Editing an antibody Fv against a putative NTP pyrophosphatase from Glaciimonas

The surface covered by this antibody was made mostly of loops, with a short helical stretch and parts of a few strands. It offered exposed backbone, aromatic and histidine rings, an acidic patch and the arginine at the end of the chain. The target was a putative house-cleaning NTP pyrophosphatase of the Maf/HAM1 superfamily from Glaciimonas, and the sequence used may be one domain of it.

Target sequence: MNDTQNLPPLPDRLSVDPRSPYHNAAIFEHHVGIKLNDKERFDVEEYCISEGWIKVAAGKALDRNGNPLMTKVKGTVEAFYR

Starting Fv: VH: EVQLVQSGAEVKKPGASVKVSCKASGYTFTVGAIYWVRQAPGQGLEWIGEIVARNGNTNFNEKFKSRATLTVDTSTSTAYLELSSLRSEDTAVYYCARGQFFNYWGQGTLVTVSS VL: DIQMTQSPSSLSASVGDRVTITCKASQNVGLLLAWFQQKPGKAPKGLIYSASALLSGVPSRFSGSGSGTDFTLTISSLQPEDFATYYCQQNYTISVTFGQGTKVEIK

Here is the predicted structure of the unmutated complex.
């Protein structure tokens, strides 16, 4: 049976930003789900389970260079393959 | 190799329903979602919705929510889109896709709605 | 829903030209922006995810930049096989949306 490659273990910390040391492109061949306090979120750019936060864009706010202002939202984080 | 193979072209009259299939292979079907996207002739891409293969949970574009039904059959690794109450503006190529960033796409299914 | 507006709607360029396509989101989508290429009669093909990450097998002449609301796809030296329509896509919300597309014609 050759229909499955090994699913990489989901790390404690993961970022969608390819410039981050926490980026892992192999994981994004699949579909990662994130819950914060048991509620699924779809706007997550980075998470850290052990520190208990997700990182999301801060509404419509941008810095002077047009980059999004990012904020950490604290809580119990769960990551899973959907 | 991941493959998504869709059912053949369909011709329908207004008011009818159509059911398009998307058979997946080359990966564990119960991991992740199948997305559905359509493209009317000469037009852009329009997301219809998604279904998580493991549990059948769905999310829809509000435009289609009342007329679209998404299902999966895990025993055959096949996803289905059913669109009811068809109108001429539903004439489009219908695609299935998968992966976090729509990494893999089916070949498309032309559905023509004509009176 | 988040509207994605591409510019230009179409363009013509010569082989070897630098081509730039822009995509503007109606609200902040962070880095959750992808680019797709579609040739006539074919399904779309992914080029870039997370605003700037190239998918496997995509030539290095393609690059993406931007964050928040303003994004750019660049083809550094246009090749004959790059004739296609290009779409941006946000998946920041549950309700995924695509730009209207940019048709690139090669003279």
């Amino acid at each position: 049976m050759n229909d499955t490659q090994n699913l990489p273990p989901l790390p404690d910390r993961l970022s969608v930003d390819p410039r981050s040391p926490y980026h892992n492109a192999a994981i994004f061949e699949h579909h990662v789900g994130i819950k914060l306090n048991d509620k699924e979120r779809f706007d997550v750019e980075e998470y850290c389970i052990s520190e208990g936060w997700i990182k999301v864009a801060a509404g419509k706010a941008l810095d002077r260079n047009g980059n999004p202002l990012m904020t950490k939202v604290k809580g119990t984080v769960e990551a899973f393959y959907r | 190799e991941v493959q998504l193979v869709q059912s053949g072209a369909e011709v329908k009259k207004p008011g009818a329903s159509v059911k398009v299939s998307c058979k997946a292979s080359g990966y564990t079907f119960t991991v992740g979602a199948i997305y559905w996207v359509r493209q009317a002739p000469g037009q852009g891409l329009e997301w219809i919705g998604e279904i998580v293969a493991r549990n059948g949970n769905t999310n829809f574009n509000e435009k289609f929510k009342s007329r679209a039904t998404l299902t999966v059959d895990t025993s055959t690794s096949t996803a289905y889109l059913e669109l009811s109450s068809l109108r001429s503006e539903d004439t489009a190529v219908y695609y299935c896709a998968r992966g976090q960033f729509f990494n893999y796409w089916g070949q498309g299914t032309l559905v023509t709605v004509s009176s | 829903d988040i509207q994605m507006t591409q510019s230009p709607s179409s363009l013509s360029a010569s082989v070897g030209d630098r081509v730039t396509i822009t995509c503007k989101a109606s609200q902040n989508v962070g880095l959750l922006l992808a680019w797709f290429q579609q040739k006539p009669g074919k399904a779309p093909k992914g080029l870039i995810y997370s605003a700037s990450a190239l998918l496997s097998g995509v030539p290095s002449r393609f690059s993406g930049s931007g964050s928040g609301t303003d994004f750019t796809l660049t083809i550094s030296s246009l090749q004959p096989e790059d004739f296609a329509t290009y779409y941006c896509q946000q998946n920041y919300t549950i309700s995924v949306t695509f730009g209207q597309g940019t048709k690139v014609e090669i003279k």

All structures and binding effects described here were computed, and none has been tested by experiment. Numbering runs sequentially along each chain, with no antibody numbering scheme, and binder residues are marked heavy or light.

In the starting model, the heavy chain's CDR-H3 lay along the target from Phe28 to Val32, while CDR-H2 met target Arg82. The light chain spread over target Val16 to His23, Phe42 to Glu45, and the loop around Gly59.

The first variant combined heavy T28D with light Y49E, and its predicted affinity was lower than that of the start. Light Tyr49, a framework residue, had packed on target His23 and hydrogen-bonded to it. Glutamate did neither and only grazed target Ala25 and Phe28. Heavy Thr28 in CDR-H1 had been marginal, and aspartate there found no steady partner. Losing the tyrosine ring seemed the likelier cause, though the edits were not separated.

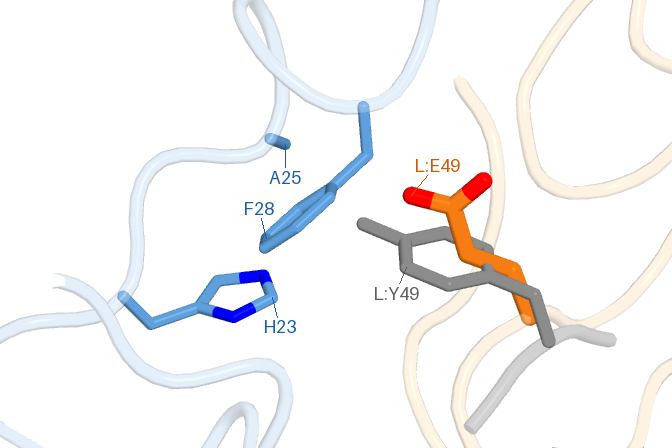
Light Y49E beside target His23, Ala25 and Phe28, with the old side chain in gray, the new one in orange and target residues in blue. These views use one predicted model apiece and draw its polar contacts as dashes; the text goes by what most predictions agree on, which may be fewer bonds.

Heavy N103H, made on the starting design, gave a higher predicted affinity. The asparagine in CDR-H3 had scarcely reached target Phe28 and Glu29, whereas histidine packed on both and hydrogen-bonded to the Phe28 backbone. A flat ring that also carries polar nitrogens apparently suited this mix of side-chain surface and exposed backbone. Elsewhere, heavy Val31 gained packing on target His30, and light Asn28 lost its packing on target Lys60. This became the best design so far.

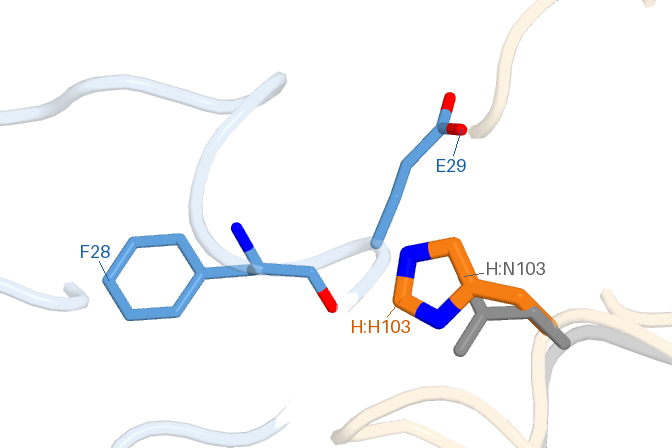
Heavy N103H with target Phe28 and Glu29.

With heavy V52I and heavy Q100M added to that design, predicted affinity fell. Isoleucine in CDR-H2 packed on target Arg82 just as valine had. In CDR-H3, heavy Gln100 had packed on target Phe28 and His31, paired its backbone with those of Phe28 and His30, and hydrogen-bonded to the Val32 backbone. Methionine kept the packing and the Phe28 bond but lost the links to His30 and Val32, which may explain the decline. Heavy His103 also lost its packing on target Phe28.

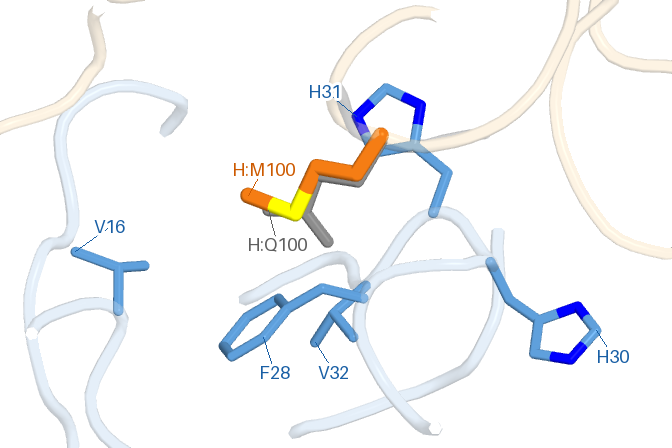
Heavy Q100M with target Phe28, His30, His31 and Val32.

Heavy Q100R together with light L32F lowered predicted affinity. Arginine still packed on target Phe28 and His31, but in this model it made none of the glutamine's hydrogen bonds. Phenylalanine in CDR-L1 kept the leucine's contacts with target Val16, Asp43 and Glu45 and added Val44. The extra packing may not have made up for the missing bonds, although either edit could have been responsible.

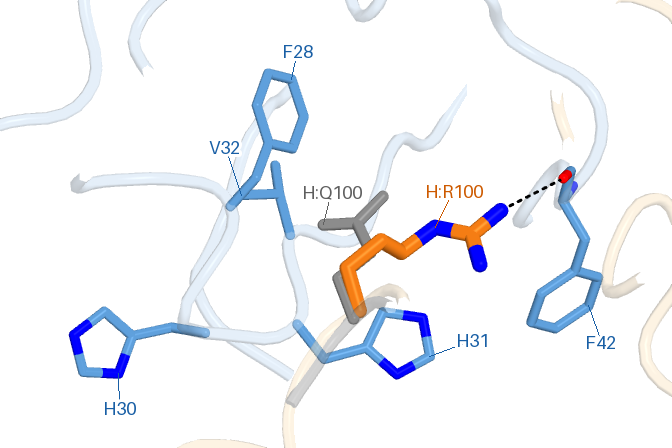
Heavy Q100R among target Phe28, His30, His31, Val32 and Phe42.

For heavy T28S with heavy Q100L, predicted affinity was much lower. Serine, like threonine, only brushed the target's N-terminal tail. Leucine behaved like methionine, keeping the packing and the backbone bond to target Phe28 while losing the bonds to His30 and Val32. A nonpolar side chain cannot replace an amide's hydrogen bonding, but the contacts did not explain why this drop was so large.

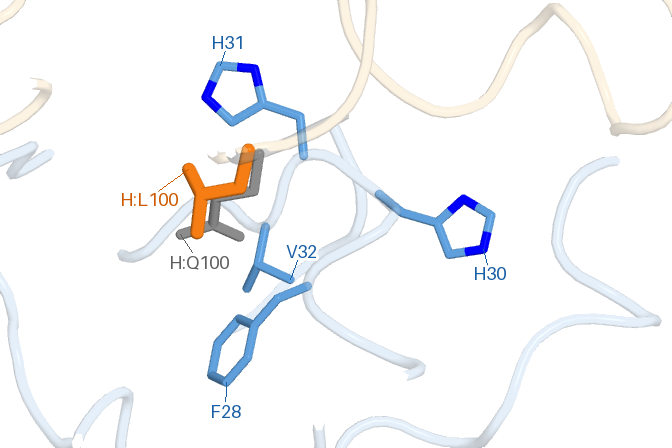
Heavy Q100L with target Phe28, His30, His31 and Val32.

The single edit heavy E50R left predicted affinity far lower. Heavy Glu50 in CDR-H2 had formed a salt bridge with target Arg82. Arginine packed on target Phe42 but placed a positive charge close to Arg82, and heavy Tyr35 lost its packing on target His31. Turning an attraction into a repulsion was the most plausible cause.

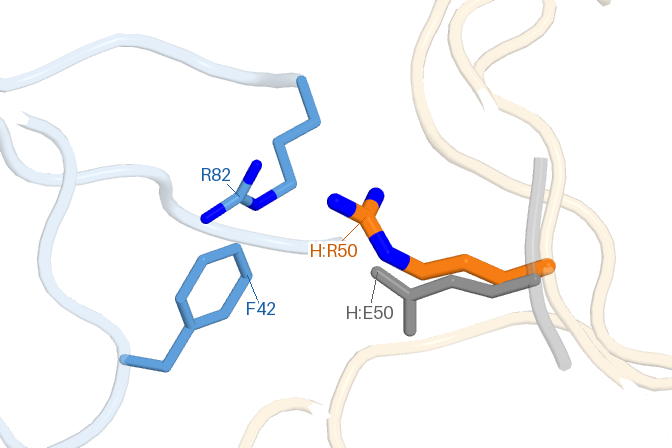
Heavy E50R with target Phe42 and Arg82.

Heavy Y35W paired with light A53F raised predicted affinity. In CDR-L2, alanine had touched only target Pro18, while phenylalanine extended across Pro18, His23 and Ala25. Nearby light Tyr49 gained packing on target Phe28. Proline and histidine rings are good partners for an aromatic face, so fuller coverage of this patch probably helped. Tryptophan in CDR-H1 kept the packing on target His31 without the tyrosine's hydrogen bond, and its own contribution was unresolved. Both edits joined heavy N103H in the best design so far.

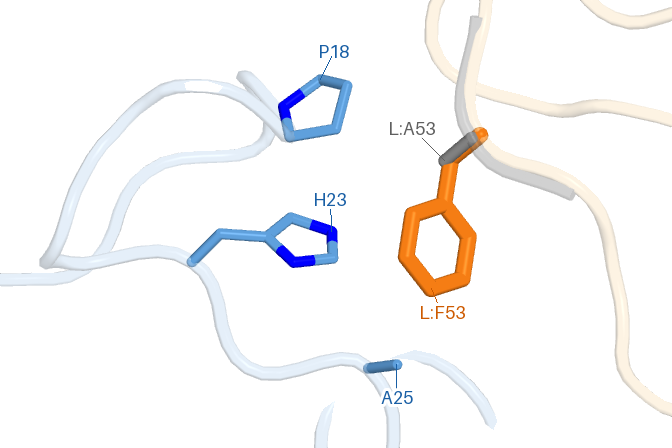
Light A53F with target Pro18, His23 and Ala25.

A variant carrying heavy Q100R and the reversion light F53A had a lower predicted affinity. Alanine again reached only target Pro18. Arginine shifted toward target Phe42, packing on it and bonding to its backbone, and kept His31 while giving up Phe28, His30 and Val32. Heavy His103 also lost its hold on target Phe28, and heavy Trp35 its packing on His31, though a few contacts formed elsewhere. The result was consistent with a useful ring at light 53, but the rearranged CDR-H3 could also have accounted for it.

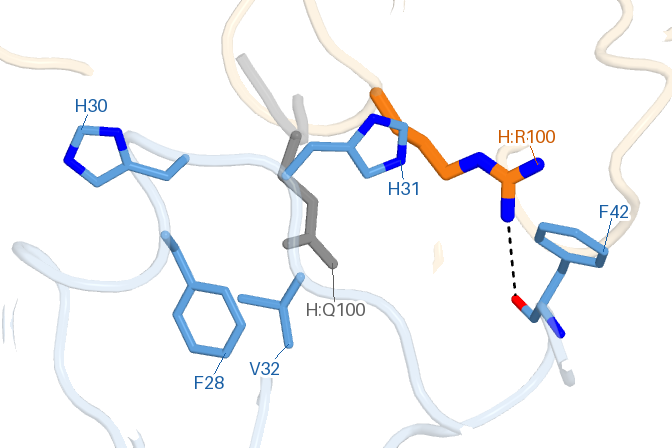
Heavy Q100R with target Phe28, His30, His31, Val32 and Phe42.

Heavy N59R with light G30K brought a steep fall in predicted affinity. Heavy Asn59 in CDR-H2 had sat at the edge of target Arg82, and light Gly30 in CDR-L1 just within reach of target Glu45 and Ala57. The variant could not be placed reliably on the target, so its contacts were unknown. Repulsion from Arg82 or crowding where glycine had been were possible causes.

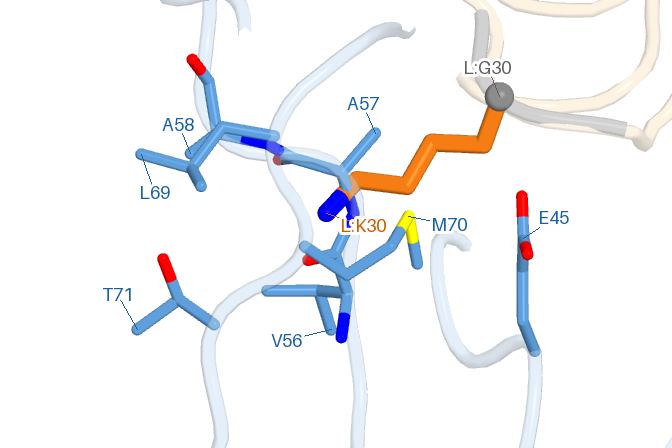
Light G30K, laid onto the earlier design's pose, near target Glu45, Ala57, Ala58 and Leu69.

When heavy Q100M was combined with light L31F, predicted affinity was much lower. Light Leu31 in CDR-L1 had packed on target Asp17 and Glu45 and made a backbone hydrogen bond to Glu45. The modelled binding position was too uncertain to show what replaced these contacts. A bulkier ring might have fitted poorly between the acidic residues, but the loss of heavy Gln100 confounded that reading.

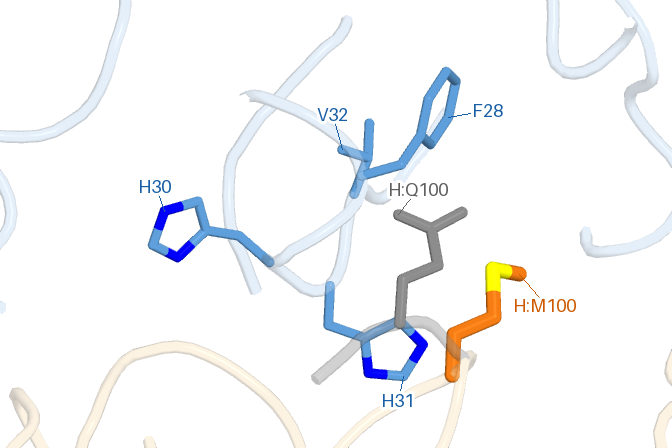
Heavy Q100M beside target Phe28, His30, His31 and Val32.

Heavy Q100M with light G30N lowered predicted affinity sharply. No dependable arrangement emerged to compare with the glutamine's bonds or the glycine's slight contacts. Both replacements of light Gly30 had now accompanied large losses, which hinted that the loop needed glycine's small size or flexibility, though neither was tested alone.

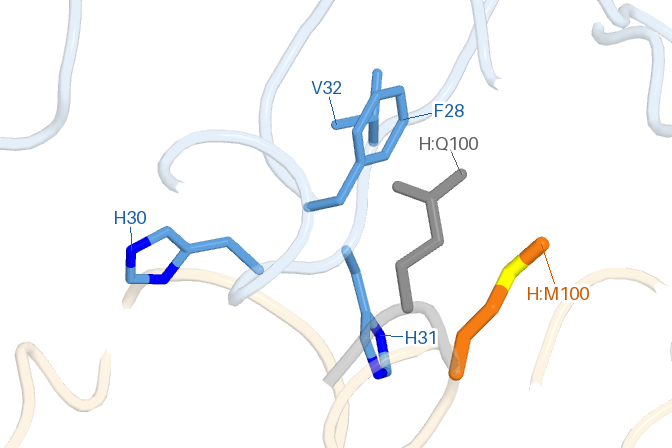
Heavy Q100M near target Phe28, His30, His31 and Val32.

Light I94F, on its own, gave a far lower predicted affinity. Both isoleucine and phenylalanine in CDR-L3 packed on target Phe42, and contacts were even gained elsewhere, from heavy Arg54 to the target Tyr81 backbone and from light Ser50 to target Pro18. The contacts did not explain the loss. The compact, branched side chain may simply have fitted better.

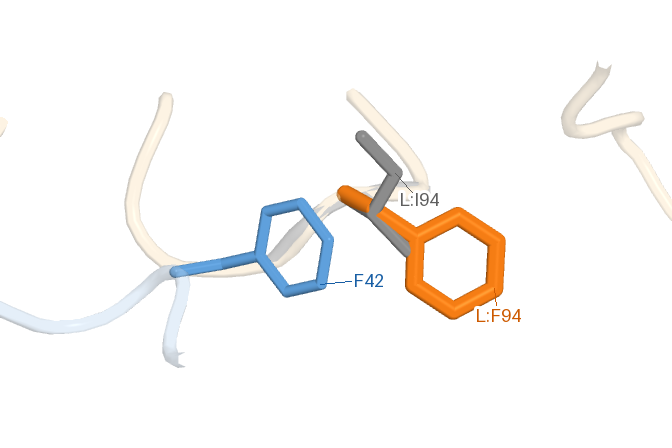
Light I94F with target Phe42.

Predicted affinity rose with heavy W35R and light Y92K. Arginine packed on target His31 as tryptophan had. In CDR-L3, lysine kept the tyrosine's packing on target Asp43 but gave up its packing and hydrogen bond at Ala57. Light Asn28 gained a bond to the target Ala58 backbone, while light Leu31 lost packing on target Glu45. Added positive charge may have complemented the acidic patch around Asp43, but no new salt bridge appeared and neither edit could be credited alone. This variant became the best design so far.

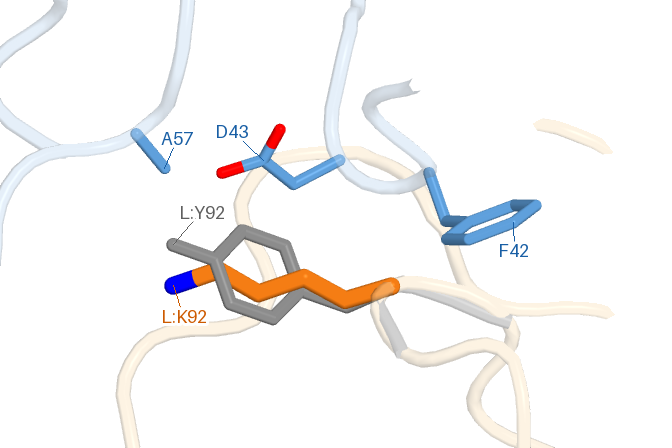
Light Y92K with target Phe42, Asp43 and Ala57.

Heavy Q100R, made alone on this design, left predicted affinity about unchanged. Here arginine preserved the packing on target Phe28 and His31 and the backbone bonds to Phe28 and His30, losing only the Val32 bond. Heavy Phe101 gained packing on target Val16, and light Lys92 a bond to the target Ala57 backbone. The earlier arginine variants had lost the backbone pairing, which suggested that it mattered more than glutamine itself. The edit was not kept.

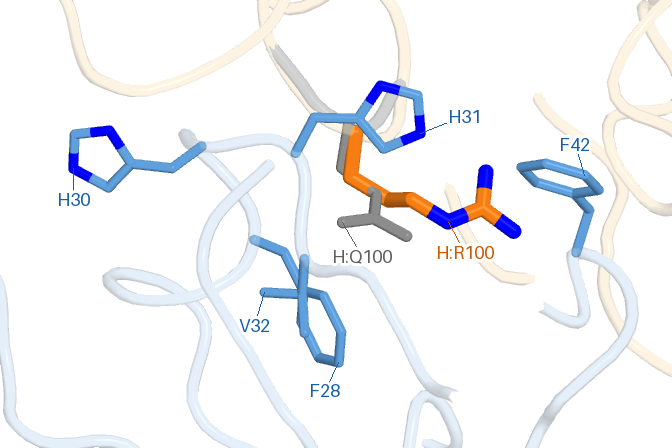
Heavy Q100R alongside target Phe28, His30, His31, Val32 and Phe42.

Heavy T28V with light F53I produced a much lower predicted affinity. Valine packed on target Asp3, which threonine had only skimmed. Isoleucine retained target Pro18 and His23 but no longer reached Ala25. The light chain gained bonds to target Ala57 and Gly59, yet CDR-H3 loosened: heavy Arg98 lost its bond to the target Glu29 backbone, heavy Gln100 its bond to Phe28, and heavy His103 its packing on Phe28. The ring at light 53 may have helped seat this region, although the valine could have contributed.

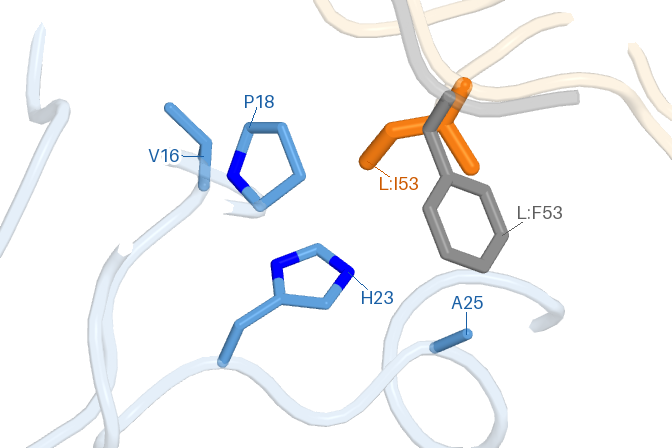
Light F53I with target Val16, Pro18, His23 and Ala25.

The best design overall carried heavy Y35R, heavy N103H, light A53F and light Y92K. Its predicted affinity was far higher than that of the start, and its interface was modelled with confidence.

Final Fv: VH: EVQLVQSGAEVKKPGASVKVSCKASGYTFTVGAIRWVRQAPGQGLEWIGEIVARNGNTNFNEKFKSRATLTVDTSTSTAYLELSSLRSEDTAVYYCARGQFFHYWGQGTLVTVSS VL: DIQMTQSPSSLSASVGDRVTITCKASQNVGLLLAWFQQKPGKAPKGLIYSASFLLSGVPSRFSGSGSGTDFTLTISSLQPEDFATYYCQQNKTISVTFGQGTKVEIK

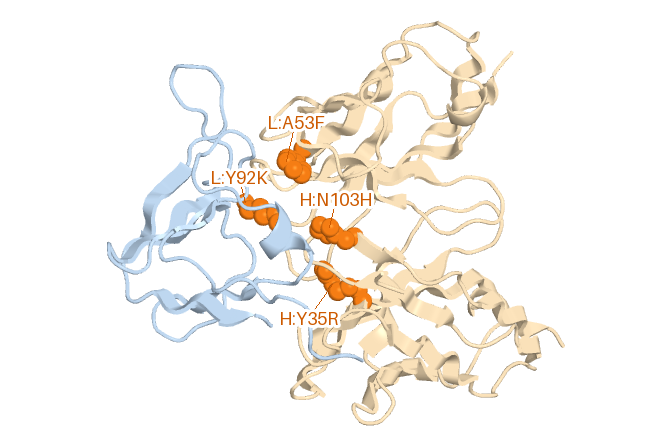
The whole final complex, with the target in pale blue, the binder in pale orange and side chains that differ from the start as orange spheres.

The predictions favored a CDR-H3 held closely against target Phe28 to Val32. That meant histidine at heavy 103 and a long polar residue at heavy 100, glutamine or in one setting arginine, that preserved the backbone pairing, with heavy Arg98, Phe101 and Tyr104 completing the contact. Target Arg82 called for an acidic partner at heavy 50. The patch of target Pro18, His23 and Ala25 appeared to suit aromatic rings at light 49 and 53, while target Phe42 preferred isoleucine to phenylalanine at light 94. Arginine at heavy 35 and lysine at light 92 were favored as a pair. The clearest things to avoid were a positive charge at heavy 50 and an aromatic ring at light 94. On weaker evidence from paired edits, the predictions also argued against nonpolar residues at heavy 100, larger side chains at light 30 or 31, and removing either light-chain ring beside target His23.